Antibody Fv substitutions at the interface with a Kribbella YbaB/EbfC family protein

The target was a YbaB/EbfC family DNA-binding protein from Kribbella, possibly a single domain of it. The site was a largely helical surface mixing charged and nonpolar side chains. All structures and binding effects described here were predicted by computation, and none was measured.

Target sequence: MIEDLTKLAEELGAAQRTAAGTVGHAESDDGLIRAAVDGQGVLIELVLDPRIYRTPDSTALAEAIRATVTRAAEDAALKAFAVMRKLLPDAEQDEPLMEPVLAELRKRTGGTESWAR

Starting Fv: VH: EVQLQESGPSLVKPSQTLSLTCSVTGDSVTSNSWSWIRKFPGNKLEYMGYIRRSGSTYYHPSLKSRISITRDTSKNQHYLQLSSVTTEDTATYYCANRWLDYWGEGTLVTVSA VL: DIVLTQSPATLSVTPGDSVSLSCRASQSVRVYLHWYQQKSHESPRLLIKYVDTRDSGIPSRFSGSGSGTDFTLSINSVETEDFGMYFCQQDESSLTTFGGGTKLEIK

This is the structural model for those sequences.
Amino acid sequence: MIEDLTKLAEELGAAQRTAAGTVGHAESDDGLIRAAVDGQGVLIELVLDPRIYRTPDSTALAEAIRATVTRAAEDAALKAFAVMRKLLPDAEQDEPLMEPVLAELRKRTGGTESWAR
Amino acid sequence: EVQLQESGPSLVKPSQTLSLTCSVTGDSVTSNSWSWIRKFPGNKLEYMGYIRRSGSTYYHPSLKSRISITRDTSKNQHYLQLSSVTTEDTATYYCANRWLDYWGEGTLVTVSA
Amino acid sequence: DIVLTQSPATLSVTPGDSVSLSCRASQSVRVYLHWYQQKSHESPRLLIKYVDTRDSGIPSRFSGSGSGTDFTLSINSVETEDFGMYFCQQDESSLTTFGGGTKLEIK
Repeated sequence: MIEDLTKLAEELGAAQRTAAGTVGHAESDDGLIRAAVDGQGVLIELVLDPRIYRTPDSTALAEAIRATVTRAAEDAALKAFAVMRKLLPDAEQDEPLMEPVLAELRKRTGGTESWAR
Repeated sequence: EVQLQESGPSLVKPSQTLSLTCSVTGDSVTSNSWSWIRKFPGNKLEYMGYIRRSGSTYYHPSLKSRISITRDTSKNQHYLQLSSVTTEDTATYYCANRWLDYWGEGTLVTVSA
Repeated sequence: DIVLTQSPATLSVTPGDSVSLSCRASQSVRVYLHWYQQKSHESPRLLIKYVDTRDSGIPSRFSGSGSGTDFTLSINSVETEDFGMYFCQQDESSLTTFGGGTKLEIK
């Protein structure tokens, strides 16, 4: 009993460290914006191609950056969840645990994307 | 380090039940979910199903009427049974964890009259 | 079922060449796409998990990329130990499926 709880705690700690170190990536549709976000949601890389200055619409650029970062964050969240779900009880290993997080990310991105249409 | 080893007969006659054992070392059989995979001649892989930590199972729809995956806590083993075999069931059989991070060595089973 | 289609079926190369192996899914598998290597008389070995993350101990010459339905395994400067079968696998759906494989062989 005590040994089982100690083993589970060690496995959770290792999985959390692995999940925190996962990296999500995304690019804008034209490839001019690239982003990387870690498993804790921290933006760790943002690369802007100099060609972004050819269209001086700062609002559109800001929204494209935000959408790209949000997609990288979603990518990271899916990977981090995949690491953690292996330790979850059987009933909770399915996608339902990620749906609220994904829905929130899509809501933030969807509002921006509706303007871009 | 978790290690998996398949064992069982290498030859089974048509209409019989194929029975294989996976021996688990380095982890408890109840601490993880365990799966069976087979590789047919021609290199086609098929995920056959798995047993959850709770003991409930999931089976490939095409095998659902013929497959059983079970476990024995005291022996630290899990098992595959596939009934009513035909020559189409000739394959190399692997056990693995559910998520396919680590695999056994595989055992070739030939179904032949 | 989610069908994974790998191409080419066979790839003949000389050690030192760089190669790319393709896996295409019949519907989106999001990030739940993984790559395995299987050498003759061995069991499959996990190489790349979640599209682009190398498993522990996998050499850096292996890399993965792609998203949604189109995925690539790249091997930079193939070594003699790399020859064998390569499979993609998805676990987006409850029924895990595999690609048909790409055989990497010495020219």

Numbering is sequential along each chain. Initially, the light chain lay against target L78, K79, A82 and R85, while the heavy chain reached K86, D90 and Q93. Each design was built on, and compared with, the best design so far.

Heavy-chain D101F + light-chain E92D was predicted to be harmful, and no reliable pose emerged. Phenylalanine could not keep the CDR-H3 salt bridge to target K86, while aspartate retained a negative charge that had sat near target E95.

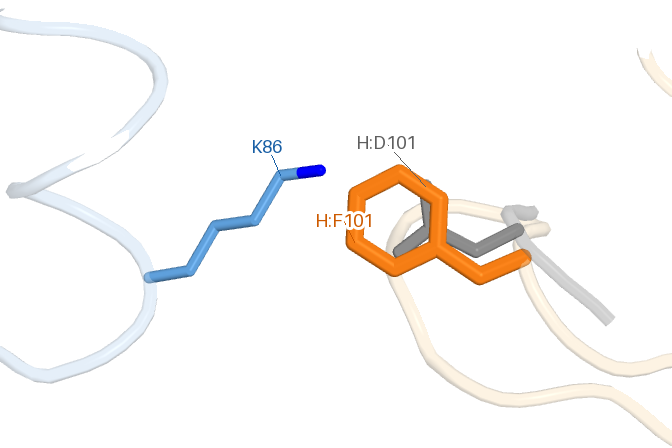
Heavy-chain D101F overlaid on the earlier pose near target K86, with old side chains gray, new ones orange and target residues blue. Here and below, any dashes link polar atoms that lie close in one sampled model; only those that persist from model to model count as bonds in the text.

Heavy-chain R53G + R98F was also expected to hurt. R53 in CDR-H2 had hydrogen-bonded to the backbone of target K86 and L88, and R98 in CDR-H3 to Q93. Neither replacement had a polar side chain, and the binding position became uncertain.

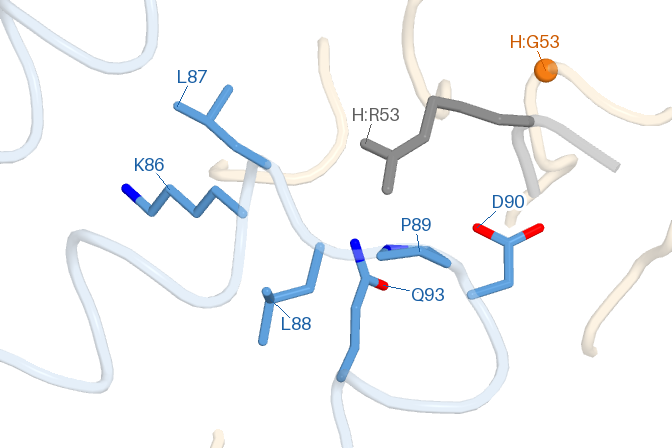
Heavy-chain R53G overlaid on the earlier pose near target K86, L88 and D90.

With light-chain Y32R + Y50M, the modelled interface deteriorated. Y32 in CDR-L1 had rested on target A82, and Y50 in CDR-L2 on K79 and A82. No dependable pose remained, perhaps because the rings were lost or because arginine added charge to an already basic neighbourhood.

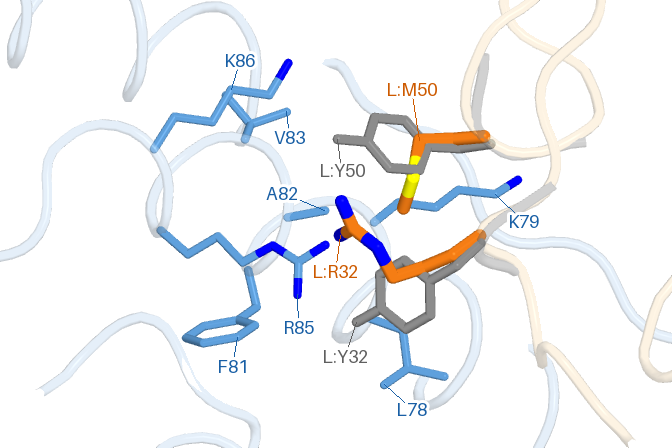
Light-chain Y32R + Y50M overlaid on the earlier pose near target K79, A82 and R85.

Heavy-chain R53L + light-chain D91Y was predicted to weaken binding. The pair gave up the arginine's hydrogen bonds to the target backbone and the CDR-L3 salt bridge to target R85, and the Fv could not be placed with confidence.

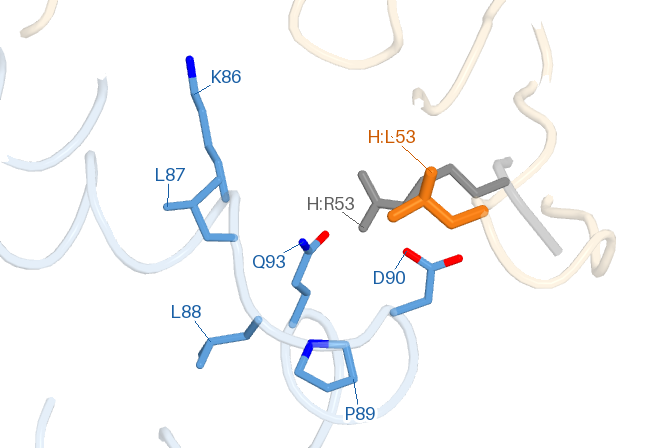
Heavy-chain R53L near target K86, L88 and D90.

Heavy-chain D27E + R53T was predicted to be harmless, though no improvement, and was not kept. The Fv adopted a different pose, in which T53 hydrogen-bonded to target D29 and E27 lacked the CDR-H1 salt bridge to K7. The tie therefore said little about tolerance in the original pose.

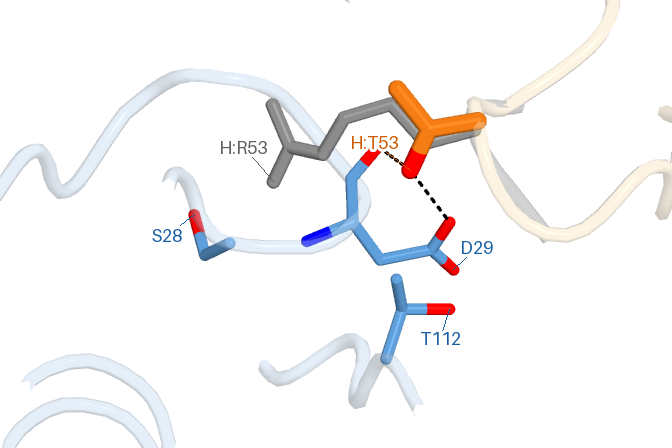
Heavy-chain R53T near target S28 and D29, with the old binder overlaid on the new pose.

Light-chain V31L + D91K was expected to hurt and yielded no trustworthy pose. V31 in CDR-L1 had packed against target L78 and K79. Lysine replaced the acidic partner of target R85 with a like charge, a plausible cause, although the bulkier leucine may have contributed.

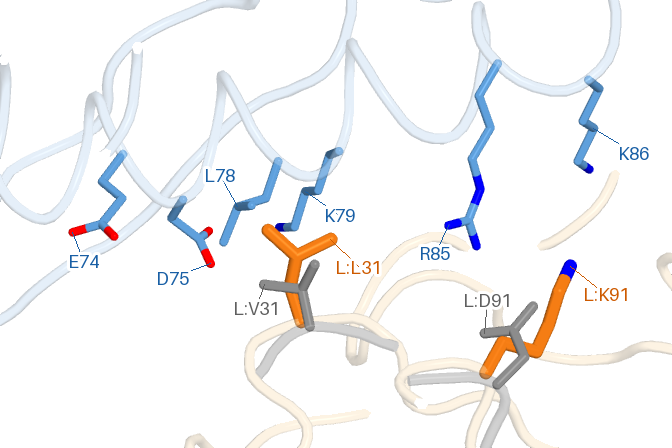
Light-chain V31L + D91K overlaid on the earlier pose near target L78, K79 and R85.

For light-chain R30Y + E92Y, the modelled interface improved greatly, and both substitutions were carried forward. R30 in CDR-L1 had touched target L78 and paired with E95, while E92 in CDR-L3 had sat near that same acid. In a shifted pose, Y30 packed on target L78 and L102, and Y92 on M98 and L102. Covering this hydrophobic patch probably outweighed the lost salt bridge.

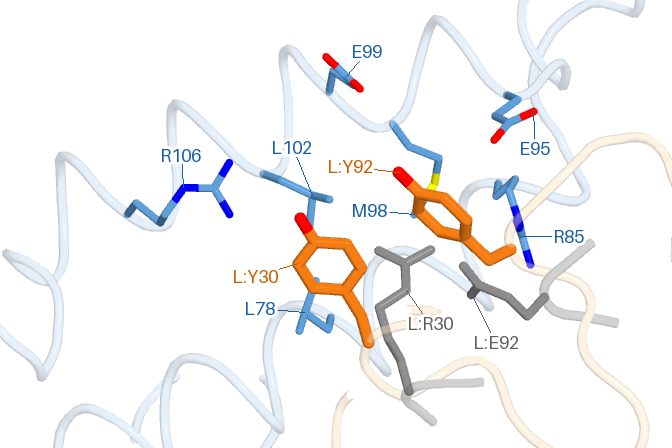
Light-chain R30Y + E92Y near target L78, E95, M98 and L102.

Heavy-chain S54A left predicted binding essentially unchanged and was not adopted. This CDR-H2 residue lost its side-chain hydrogen bond to target D90 but kept the one made by its backbone, suggesting that the hydroxyl was dispensable.

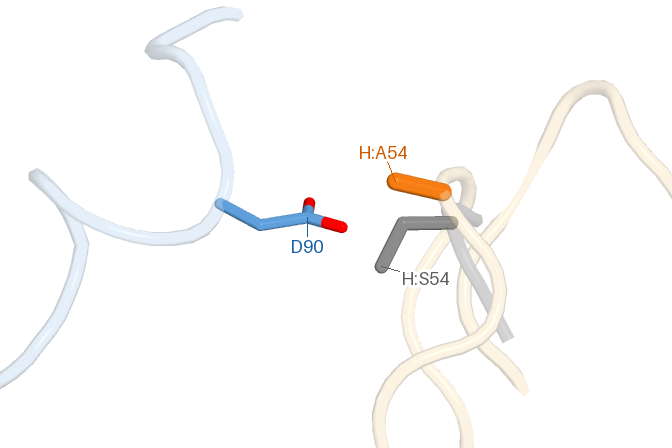
Heavy-chain S54A beside target D90.

Light-chain V31F + Y32P was predicted to be very harmful. Y32 had by then packed on target L78, A82 and M98 and hydrogen-bonded to the L78 backbone, whereas proline kept only M98. The pose shifted, and F31 met K79 and A82 instead of L78 and K79. A larger ring beside a rigid proline may have spoiled the fit of CDR-L1.

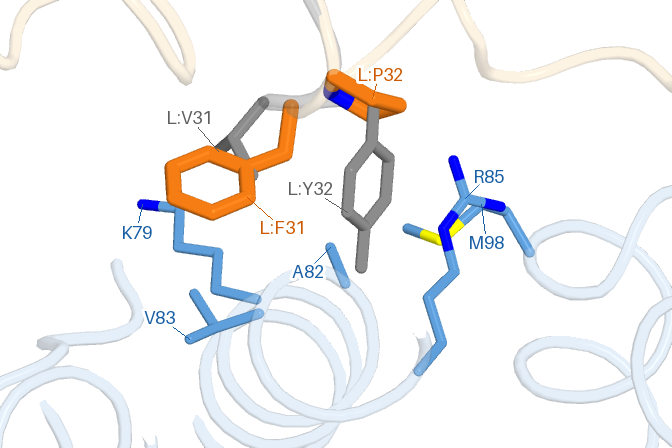
Light-chain V31F + Y32P near target K79, A82 and M98, with the old binder overlaid on the new pose.

The modelled interface deteriorated with heavy-chain S33G + D101S. Position 33 made no lasting contact in either form, while S101 lost the salt bridge to target K86. That loss was the more visible explanation, although glycine might also have loosened CDR-H1.

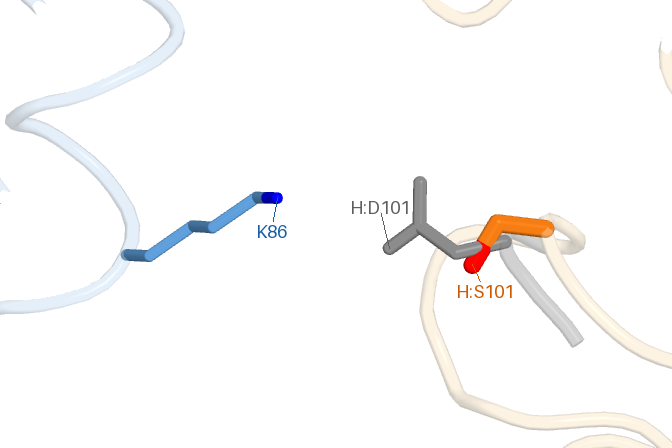
Heavy-chain D101S beside target K86.

Light-chain Y32L was predicted to strengthen binding and was retained. Leucine gave up the tyrosine's contacts with target L78 and A82, packing instead on R85, P96 and M98. Neighbouring Y30 gained contact with M98 and a hydrogen bond to E99. The smaller side chain apparently let the loop settle better, even though heavy-chain D101 lost its salt bridge in this model.

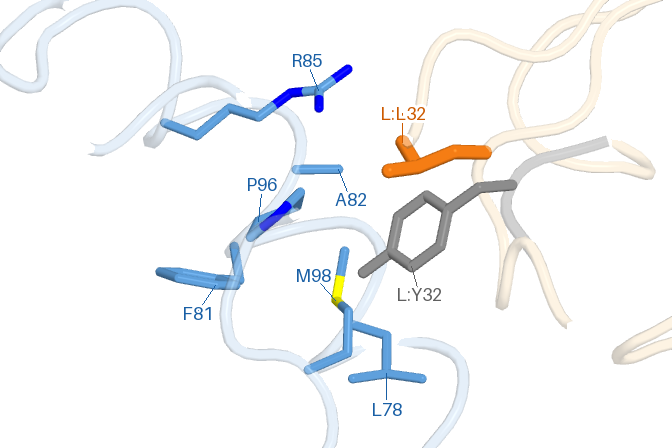
Light-chain Y32L near target A82, R85, P96 and M98.

Light-chain Y92E + S94L was expected to help and became the best design so far. Y92, by then lying against target E95 and P96, reverted to a glutamate that touched M98. L94 in CDR-L3 packed on target D94 without the serine's hydrogen bond, while heavy-chain R52 and R53 gained salt bridges to D94 and D90, respectively. Neither substitution could be credited alone, but the reversion suggested that Y92 was not essential.

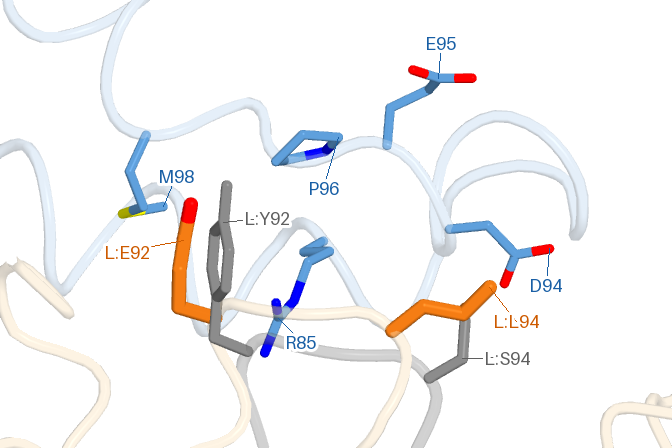
Light-chain Y92E + S94L near target D94, E95, P96 and M98.

Light-chain D52G was predicted to weaken binding. This CDR-L2 aspartate had formed a salt bridge with target K79 and a hydrogen bond with H25 on a strand. Glycine made neither, and relief from the nearby like charge of target D75 apparently did not compensate.

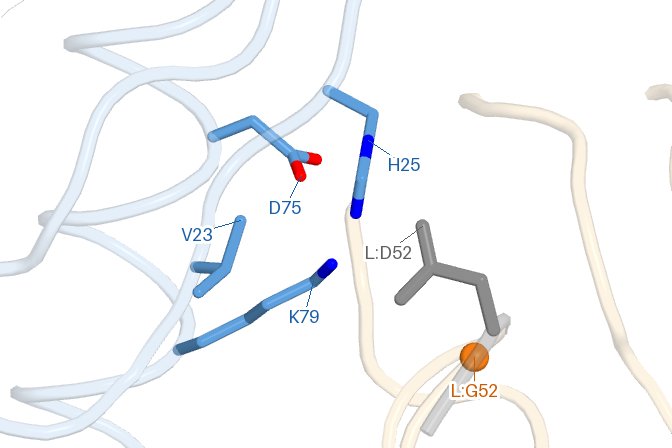
Light-chain D52G near target H25, D75 and K79.

Heavy-chain S33G + light-chain Y30R was expected to hurt badly. Y30 had spanned target L78, M98, E99 and L102, but arginine managed only packing on L78 and a hydrogen bond to the L97 backbone. Light-chain L32 also lost its packing. Position 33 again stayed out of contact, pointing to the missing ring as the likelier cause.

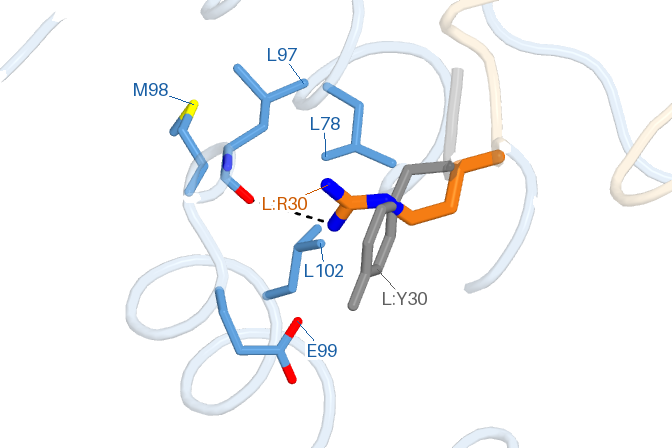
Light-chain Y30R near target L78, L97, M98 and L102.

With light-chain Y30R + L94S, the modelled interface deteriorated sharply. R30 only grazed target L78, S94 no longer held D94, and light-chain L32 came away from R85 and M98. A second large loss involving Y30R supported a central role for the tyrosine, though it was never changed alone.

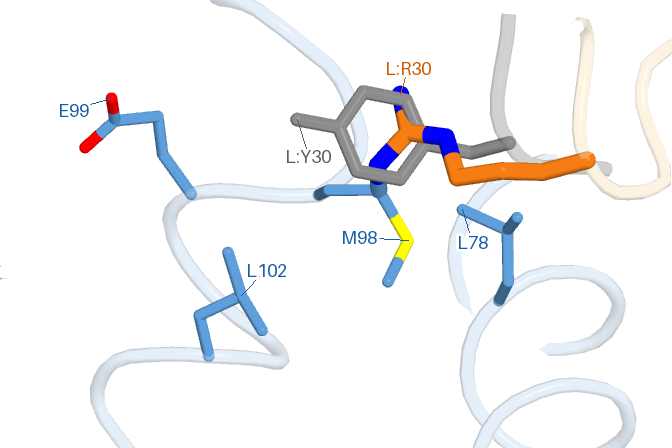
Light-chain Y30R near target L78, M98, E99 and L102.

Heavy-chain R52N + R53P was predicted to weaken binding severely, leaving no credible pose. The CDR-H2 arginines had paired with target D94 and D90, and R53 had also bonded to the L88 backbone. Neutral replacements could not form those salt bridges, and proline may have distorted the loop.

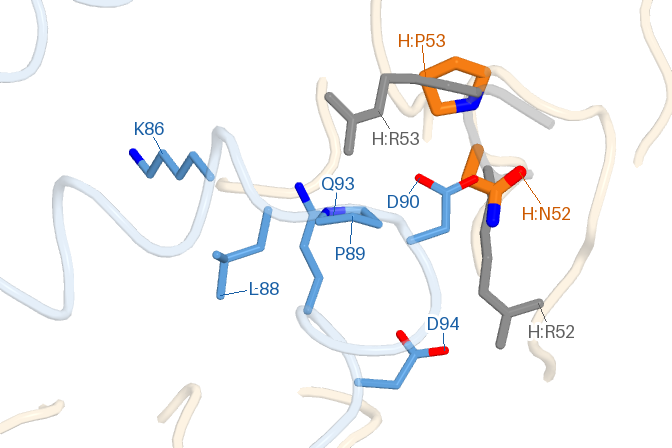
Heavy-chain R52N + R53P overlaid on the earlier pose near target L88, D90 and D94.

Heavy-chain S54H + light-chain L32Y was predicted to be strongly harmful. Histidine kept the backbone hydrogen bond to target D90 but traded the side-chain bond for packing. Y32 returned to target L78 and A82 and left R85, while light-chain Y30 lost packing on E99. This agreed with the earlier preference for leucine, although histidine may have added to the cost.

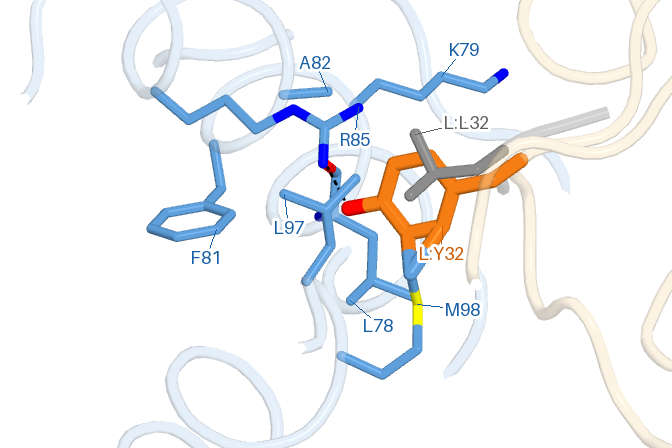
Light-chain L32Y near target L78, A82, R85 and M98.

Light-chain D52K was expected to hurt greatly, and no convincing pose was found. Lysine removed the acidic partner of target K79 and H25 and put a positive charge there. Repulsion would explain why it fared worse than glycine, despite the nearby target D75.

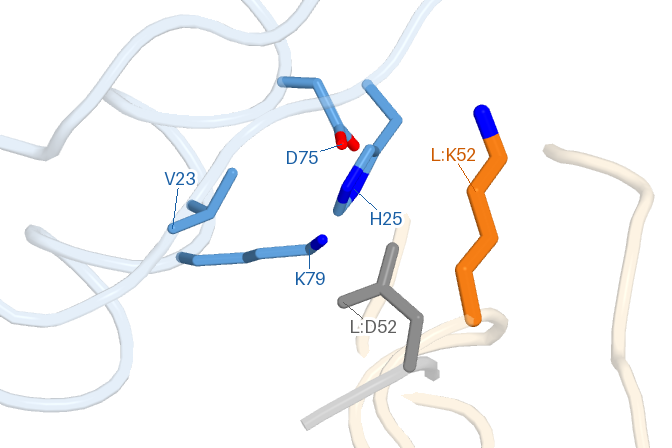
Light-chain D52K overlaid on the earlier pose near target H25, D75 and K79.

The best design overall carried light-chain R30Y + Y32L + S94L, with E92 restored and the heavy chain unchanged. It was predicted to bind far better than the starting Fv, through a confidently modelled interface.

Final Fv: VH: EVQLQESGPSLVKPSQTLSLTCSVTGDSVTSNSWSWIRKFPGNKLEYMGYIRRSGSTYYHPSLKSRISITRDTSKNQHYLQLSSVTTEDTATYYCANRWLDYWGEGTLVTVSA VL: DIVLTQSPATLSVTPGDSVSLSCRASQSVYVLLHWYQQKSHESPRLLIKYVDTRDSGIPSRFSGSGSGTDFTLSINSVETEDFGMYFCQQDESLLTTFGGGTKLEIK

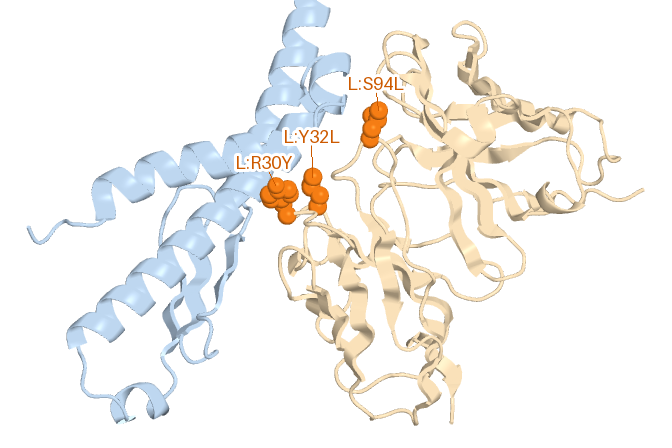
The final complex, with the target pale blue, the binder pale orange and side chains differing from the start as orange spheres.

The predictions favored hydrophobic cover of target L78, M98 and L102, with tyrosine at light-chain position 30 and leucine rather than tyrosine at 32. Light-chain V31 and Y50 packed along the adjoining helix, and L94 against target D94, although these were tested only in combination.

Around that core, the predictions favored complementary charges. The clearest case was light-chain D52 facing target K79. Paired substitutions also supported light-chain D91 against R85, heavy-chain D101 against K86, and heavy-chain R52 and R53 against D94 and D90. Heavy-chain position 54 tolerated alanine, and light-chain position 92 did not need a ring. The changes to avoid, according to the models, were glycine or lysine at light-chain position 52 and, less certainly, arginine at light-chain 30, loss of the acid at light-chain 91, and proline in the contacting loops.